# Side-chain swaps in a minibinder against a family I36 peptidase inhibitor

Target, a Streptomycetaceae protein of peptidase inhibitor family I36: MASLFGAGVAMAAPAQAASCTYDHVCLYSDSNFTGYKRDDYNSRHNWGIIYYDGTSVVPLYRYDNAILNVSSVDNWDPDTGVSVFYNSGQVGPCFRVVAYGTASNMASVILSSGKQANDVMNSHNFSEQCAGNSYNF

Starting minibinder, 76 residues: VNKYENDPRYLSPKDEAEEAIKILKKLSKKELIEHLKILGIDVPYEKMSAEELREILIEAYREMQKEAEEDFYGKF

Co-folded model of the target and the binder:
Amino acid sequence: MASLFGAGVAMAAPAQAASCTYDHVCLYSDSNFTGYKRDDYNSRHNWGIIYYDGTSVVPLYRYDNAILNVSSVDNWDPDTGVSVFYNSGQVGPCFRVVAYGTASNMASVILSSGKQANDVMNSHNFSEQCAGNSYNF
Amino acid sequence: VNKYENDPRYLSPKDEAEEAIKILKKLSKKELIEHLKILGIDVPYEKMSAEELREILIEAYREMQKEAEEDFYGKF
């Protein structure tokens, strides 16, 4: 009975949380690429004024309630790393996700300040700007 | 020196704020109140019109854009 494809079922999984657009970065509210997702082509200076896909009320960063702040990153850019920064304006303590790399649990990322990176980051760019930390899980 | 020229995905903080403001122009009063609460802006929501709330939120987003520019240039 190890048979066959289910006849007449052609399944294209619609936009599952795990998929990301080629040349984009996907930023997730929970670890392991779960929860809310923002699929973004652009570098961003302030995660407090951009929102996860499908919502207009859950920003990528809140200082007063960090439960849904970014916790994992999936970089689908084939050529460029994504540098992720503690401060708005693409500055401050940082880590970098290599081209086609991931950070599946930002709590495992220790910034130069000694802080864990989950829930505290506030900007990103597509660059090698962040020196010293590179992640490909 | 313009750091943005070598970023293949460049948007200025001003452009980012204007993108966000376009979304705000489409929000209902209920949604505007939720955004103001997220930003910690405490005003008498029930006594204000949607347009009054929207203008407050637009100004807040423009101030956040200014803050991001200052952070980017290291002025704290």

The site consists mostly of target loops. The binder's opening loop and first helix lie along target Tyr41 to His45. Its second helix meets target Tyr51 and the stretch from Ser56 to Arg62, while its third reaches target Gly48, Ile49, Ser88 and Gly89.

All structures and binding effects here are computed, not measured.

## 1. Leu39Ile

Binder Leu39, on the second helix, grazes target Tyr63. With Leu39Ile, predicted binding stays put. Isoleucine makes no lasting contact, so moving the side chain's branch probably changes little at the interface. The starting design is kept.

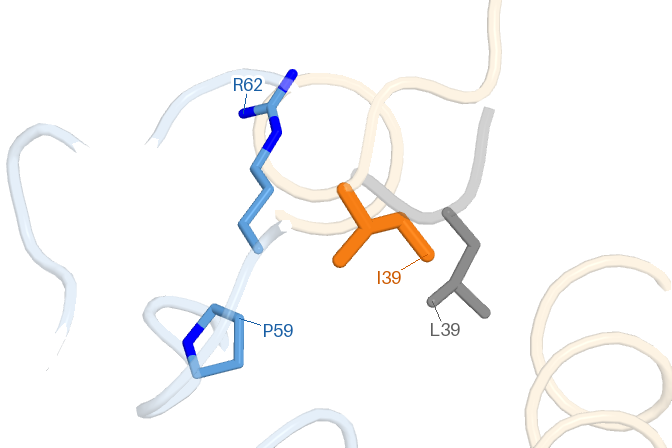
Leu39Ile near target Pro59 and Arg62, with the old side chain gray, the new one orange and target residues blue. Here and below, any dashes link polar atoms that lie close in one sampled model; the text goes by what most predictions agree on, which may be fewer bonds.

## 2. Glu16Asp/Ala68Leu

Binder Glu16, on the first helix, rests against target Arg44 and His45 and hydrogen-bonds to the latter's backbone and side chain. Binder Ala68, on the third helix, skims target His45, Ser88 and Gly89.

Engineered into the starting design, the pair loosens predicted binding and is dropped. No reliable pose emerges. Aspartate may be too short for the hydrogen bonds, or leucine may crowd its neighbors.

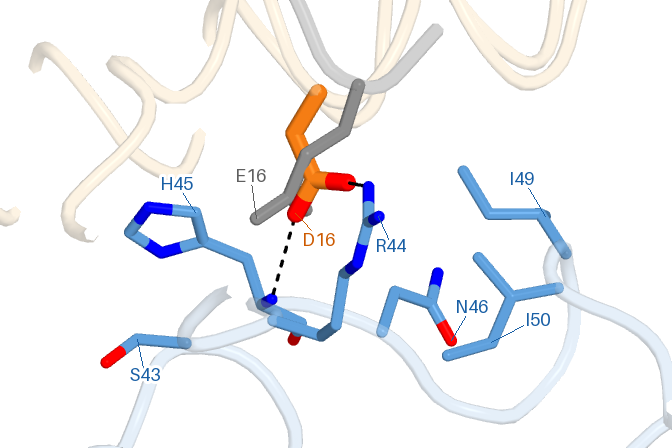
Glu16Asp among target Ser43, Arg44, His45, Asn46, Ile49 and Ile50.

## 3. Leu39Met

This swap puts a flexible, unbranched side chain where binder Leu39 brushes target Tyr63. Applied to the starting design, it is computed to be binding-neutral. Methionine finds no stable partner, again suggesting a peripheral position in this design. Leucine stays.

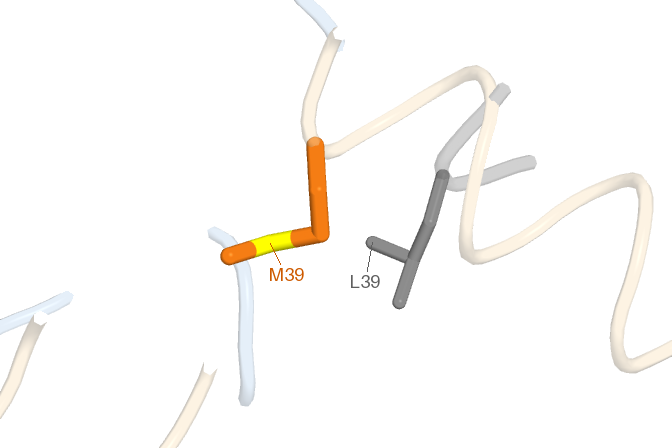
Leu39Met, with no target residue close enough to draw.

## 4. Ala60Arg

Binder Ala60 sits on the third helix without a persistent target contact. The Ala60Arg mutant is a keeper, predicted to bind better, and becomes the best design so far. Arginine has no persistent partner either, so the contacts leave the gain unexplained.

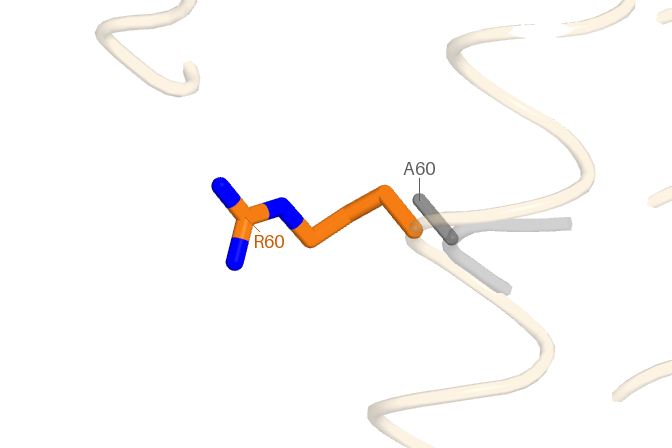
Ala60Arg, with no target residue within drawing range.

## 5. Arg9Gln/Gly40Gln

Binder Arg9, in the opening loop, forms a salt bridge with target Asp77, lies against Tyr41 and Phe126, and hydrogen-bonds through its backbone to Asn42 and Ser43. Binder Gly40, in a later loop, just reaches target Asp64.

Relative to the best design so far, this mutant is expected to bind far worse and is discarded. Its placement is uncertain. Losing the salt bridge is a plausible cause, though replacing glycine could also strain its loop.

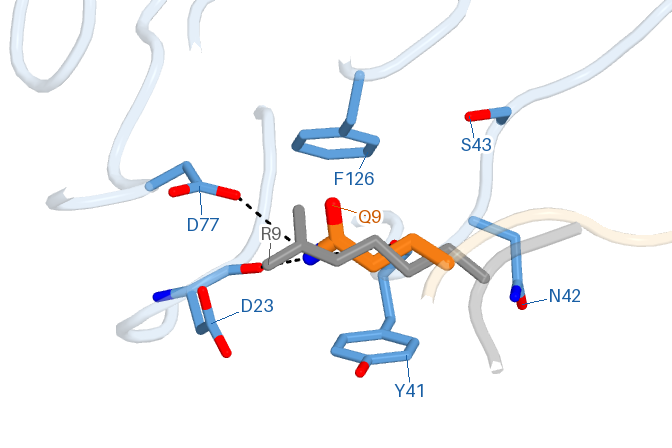
Arg9Gln with target Asp23, Tyr41, Asn42, Ser43, Asp77 and Phe126.

## 6. Tyr4Met/Ile38Asp

Binder Tyr4, in the opening loop, lightly touches target Asn125, Ser127 and Gln129. Binder Ile38, on the second helix, nestles against target Val57, Pro59 and Arg62, with a backbone hydrogen bond to that arginine.

From what the model says, the pair likely diminishes binding, so neither swap is kept. Met4 holds no steady contact. Asp38 forms a salt bridge with target Arg62 but gives up Val57 and Pro59. A charge pair may not repay the lost hydrophobic packing, although Tyr4Met could share the blame.

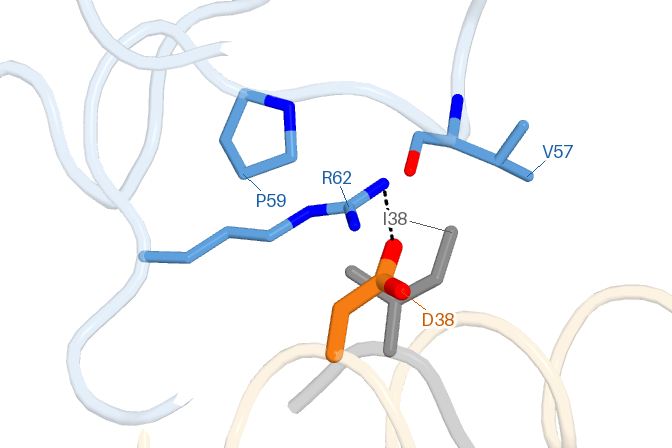
Ile38Asp beside target Val57, Pro59 and Arg62.

## 7. Leu11Val

Binder Leu11, in the opening loop, leans on target Asn42 and hydrogen-bonds through its backbone to target His45. With Leu11Val, modelled binding holds level, and leucine stays.

Valine keeps both contacts, suggesting that a smaller aliphatic group suffices. Binder Glu16 trades its hydrogen bond with the target His45 side chain for one with the Asn46 backbone.

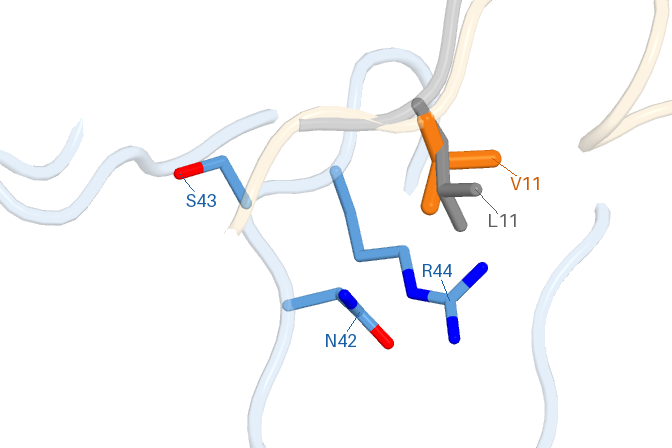
Leu11Val alongside target Asn42, Ser43 and Arg44.

## 8. Phe72Asn

Binder Phe72, on the third helix, covers target His45 and Gly89. Built into the best design so far, Phe72Asn greatly loosens predicted binding and is rejected. The complex has no dependable pose. A small polar amide probably cannot replace the broad packing face of an aromatic ring.

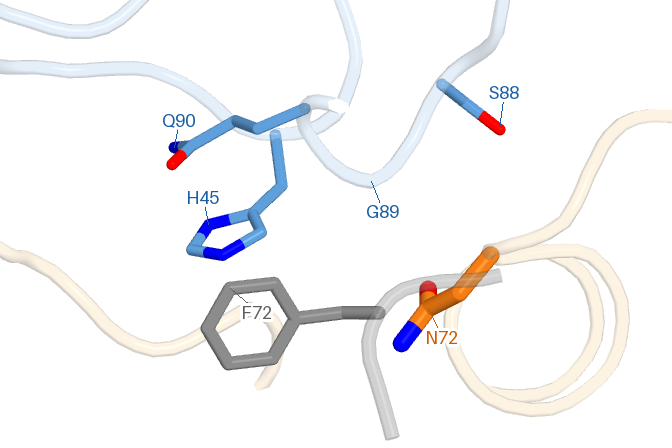
Phe72Asn with target His45, Ser88, Gly89 and Gln90.

## 9. Arg9Leu/Glu16Asp

Binder Arg9 pairs with target Asp77, and binder Glu16 hydrogen-bonds to target His45. Applied together, these swaps strongly disfavor computed binding and are dropped.

The mutant cannot be placed with confidence. Leucine removes a charge and aspartate shortens a side chain, and either could matter. Both mutants containing Glu16Asp fare worse, but neither isolates it.

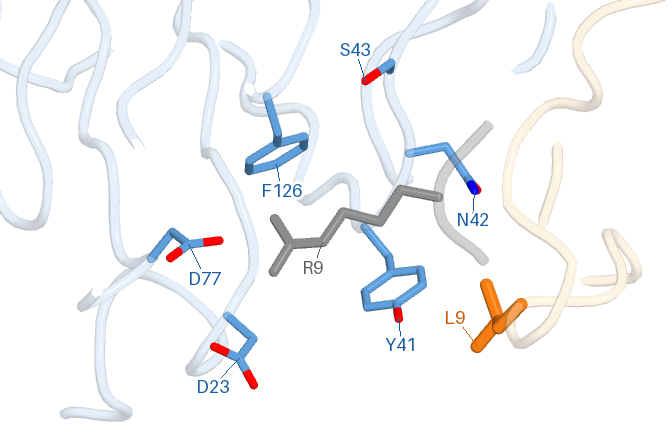
Arg9Leu, with the mutant laid onto the earlier design's pose, near target Asp23, Tyr41, Asp77 and Phe126.

## 10. Leu11Val/Asp71Leu

Binder Leu11 touches target Asn42 and His45. Binder Asp71, on the third helix, sits against target Ser88 and hydrogen-bonds to it. This mutant is one to keep: it is predicted to bind far better, and both swaps carry forward.

Val11 preserves the loop contacts, while Leu71 settles against target Val91. Since Leu11Val alone is neutral, Asp71Leu probably supplies the gain. Covering a nonpolar side chain may be worth more than a hydrogen bond from a carboxylate, which is costly to remove from water.

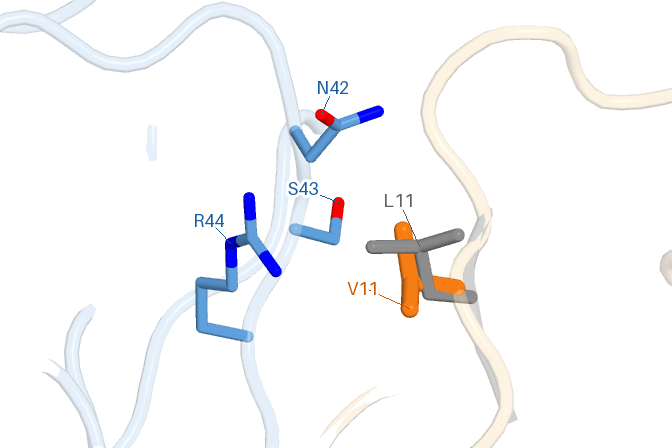
Leu11Val next to target Asn42, Ser43 and Arg44.

## 11. Tyr61Val

Binder Tyr61, on the third helix, presses on target Ile49 and hydrogen-bonds to target Tyr51. Relative to the best design so far, Tyr61Val is expected to bind better, and it carries forward.

Valine retains only the Ile49 contact. Elsewhere, binder Ile23 reaches target Ser56, binder Leu39 replaces Ile38 against target Pro59, and binder Arg60 hydrogen-bonds to the target Gly48 backbone. Removing the bulky ring may let the surrounding helices fit more closely.

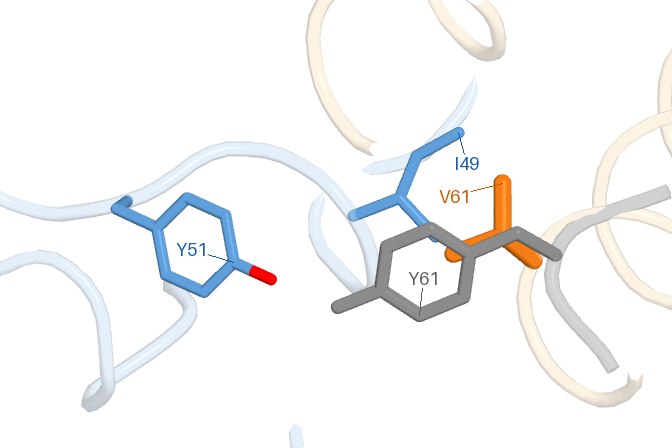
Tyr61Val facing target Ile49 and Tyr51.

## 12. Glu31Ser

Binder Glu31, on the second helix, makes glancing contact with target Val57. According to the model, Glu31Ser likely has no effect on binding. Serine touches the same residue just as faintly, so neither length nor charge seems important here. Glutamate stays.

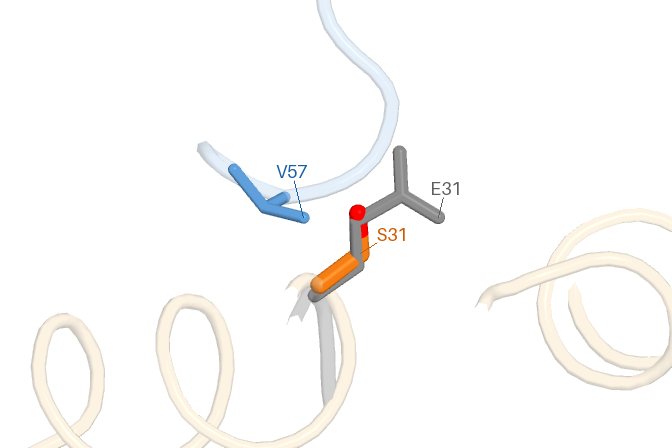
Glu31Ser near target Val57.

## 13. Glu31Ser/Leu39Phe

Binder Glu31 grazes target Val57, while binder Leu39 now rests on target Pro59 and Arg62. With both swapped, predicted binding goes down, and the mutant is set aside.

Phe39 keeps target Pro59 but loses Arg62, and hydrogen bonds to target Gly48 and Ser88 disappear. Glu31Ser alone is neutral, which points to phenylalanine. Its rigid ring may fit this space less well than leucine.

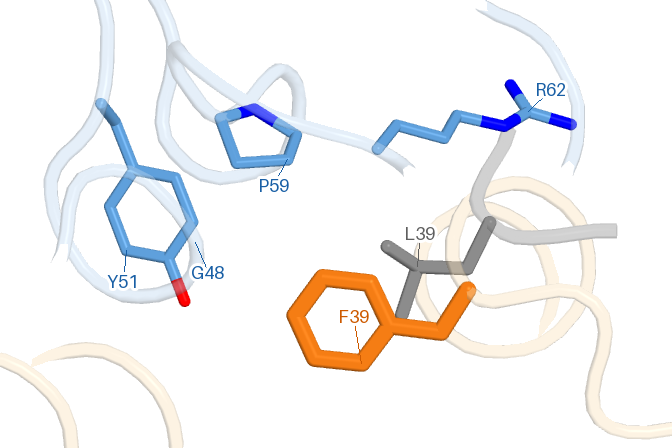
Leu39Phe among target Gly48, Tyr51, Pro59 and Arg62.

## 14. Arg9Ile

Besides its salt bridge to target Asp77 and its aromatic neighbors, binder Arg9 now has hydrogen bonds to the target Asp23 and Tyr41 backbones. Engineered in alone, Arg9Ile sharply loosens predicted binding, so arginine stays.

No trustworthy pose results. Isoleucine, like glutamine and leucine, lacks arginine's reach and positive charge, a likely common thread in the three large losses.

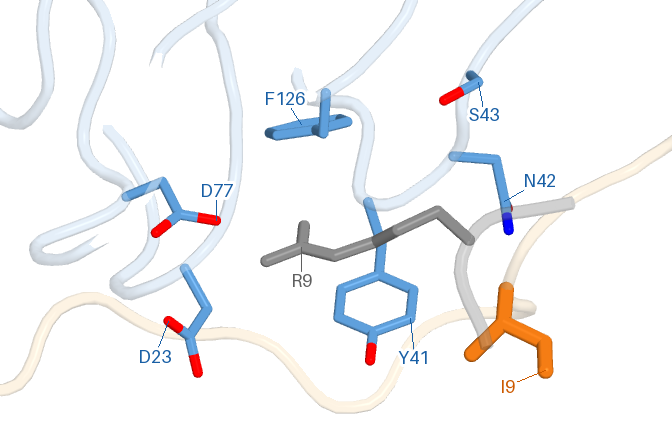
Arg9Ile, with the mutant laid onto the earlier design's pose, beside target Asp23, Tyr41, Asp77 and Phe126.

## 15. His35Trp

Binder His35, on the second helix, lies against target Tyr51 and Val57, hydrogen-bonding to the tyrosine and the valine's backbone. Applied to the best design so far, His35Trp heavily disfavors modelled binding and is discarded.

Tryptophan still bonds to target Tyr51 but leaves Val57 for the Ser56 backbone. Binder Ile23 also loses target Tyr51 and Ser56. The larger ring probably disrupts neighboring packing despite making hydrogen bonds.

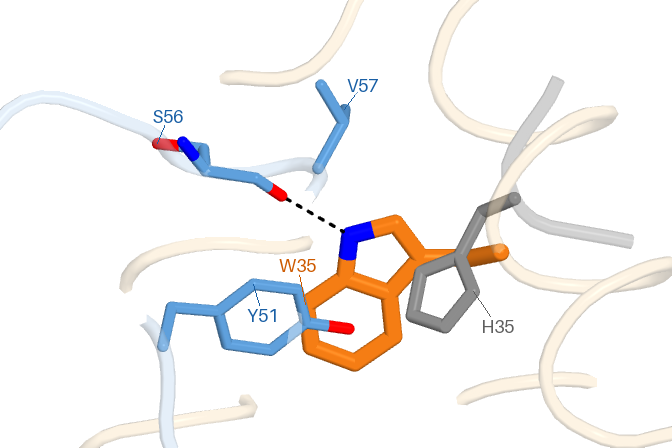
His35Trp, with the old binder laid onto the new pose, near target Tyr51, Ser56 and Val57.

## 16. His35Ile

Here a nonpolar side chain replaces binder His35, the link between target Tyr51 and Val57. Compared with the best design so far, the mutant is expected to bind far worse, and histidine stays.

Isoleucine touches target Val57 but makes neither hydrogen bond, and contacts elsewhere with target Gly48, Ser56 and Pro59 lapse. Together with tryptophan, this suggests a need for both polarity and compact size.

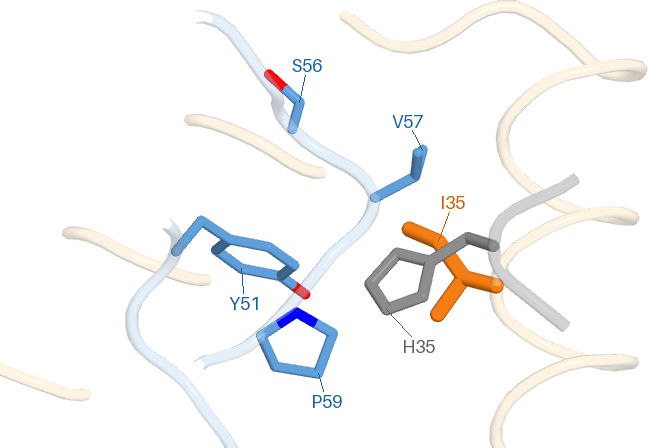
His35Ile with target Tyr51, Ser56, Val57 and Pro59.

## 17. Lys75Arg

Binder Lys75, late in the third helix, leans on target Val91. By the model's account, Lys75Arg likely leaves binding unchanged. Arginine keeps the charge but has no lasting contact, so lysine's packing probably adds little. The swap is not adopted.

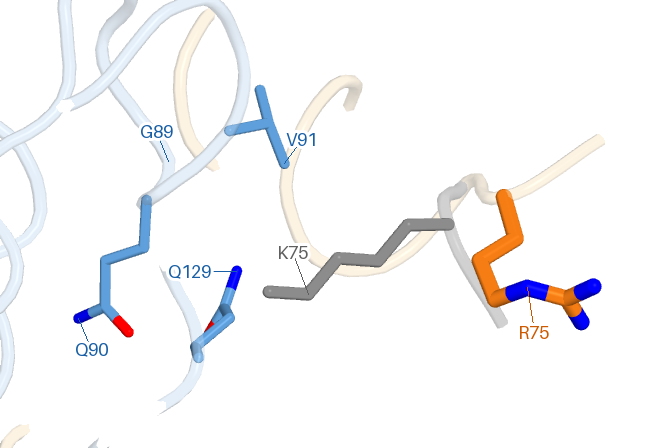
Lys75Arg near target Gly89, Gln90, Val91 and Gln129.

## 18. Leu39Arg

This swap places a positive charge where binder Leu39 meets target Pro59 and Arg62. Predicted binding falls, and leucine is retained.

Arg39 instead hydrogen-bonds to target Tyr51 and the Gly48 backbone. Binder Arg60 loses its own bond to that glycine, and binder Glu16 loses target Ile49 and Ile50. The new bonds apparently fail to make up for the displaced contacts.

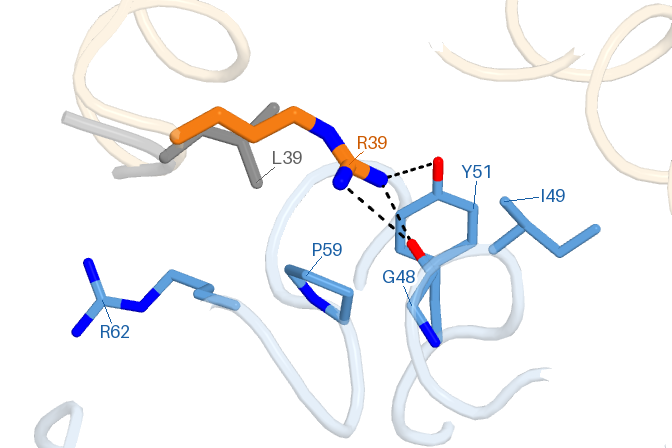
Leu39Arg among target Gly48, Ile49, Tyr51, Pro59 and Arg62.

## The best design and what the target wants

The best design overall carries Leu11Val/Ala60Arg/Tyr61Val/Asp71Leu and is predicted to bind far better than the start, with a confidently modelled interface.

Final sequence: VNKYENDPRYVSPKDEAEEAIKILKKLSKKELIEHLKILGIDVPYEKMSAEELREILIERVREMQKEAEELFYGKF

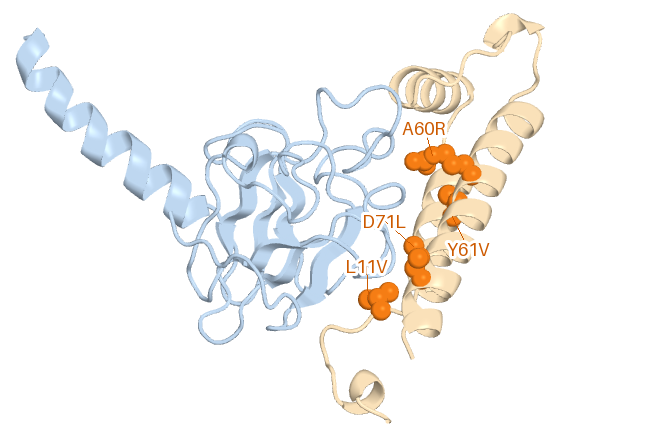
The whole final complex, with the target pale blue, the binder pale orange and side chains that differ from the start as orange spheres.

The predictions favor three binder anchors: arginine at 9 to pair with target Asp77 beside Tyr41 and Phe126, a compact hydrogen-bonding histidine at 35 against target Tyr51 and Val57, and phenylalanine at 72 over target His45 and Gly89. Glutamate at binder position 16 and hydrophobic isoleucine at 38 also look worth keeping, though that evidence comes only from paired swaps.

Around these anchors, the predictions favor leucine at 71 against target Val91, a small valine at 61 against target Ile49, and arginine at 60, which in the final design reaches the target Gly48 backbone. Binder positions 11, 31 and 75 tolerate the swaps tried. The changes to avoid are removing the charge at 9, enlarging 35 or making it nonpolar, trading the ring at 72 for a small polar group, and putting phenylalanine or arginine at 39 once leucine there rests on target Pro59.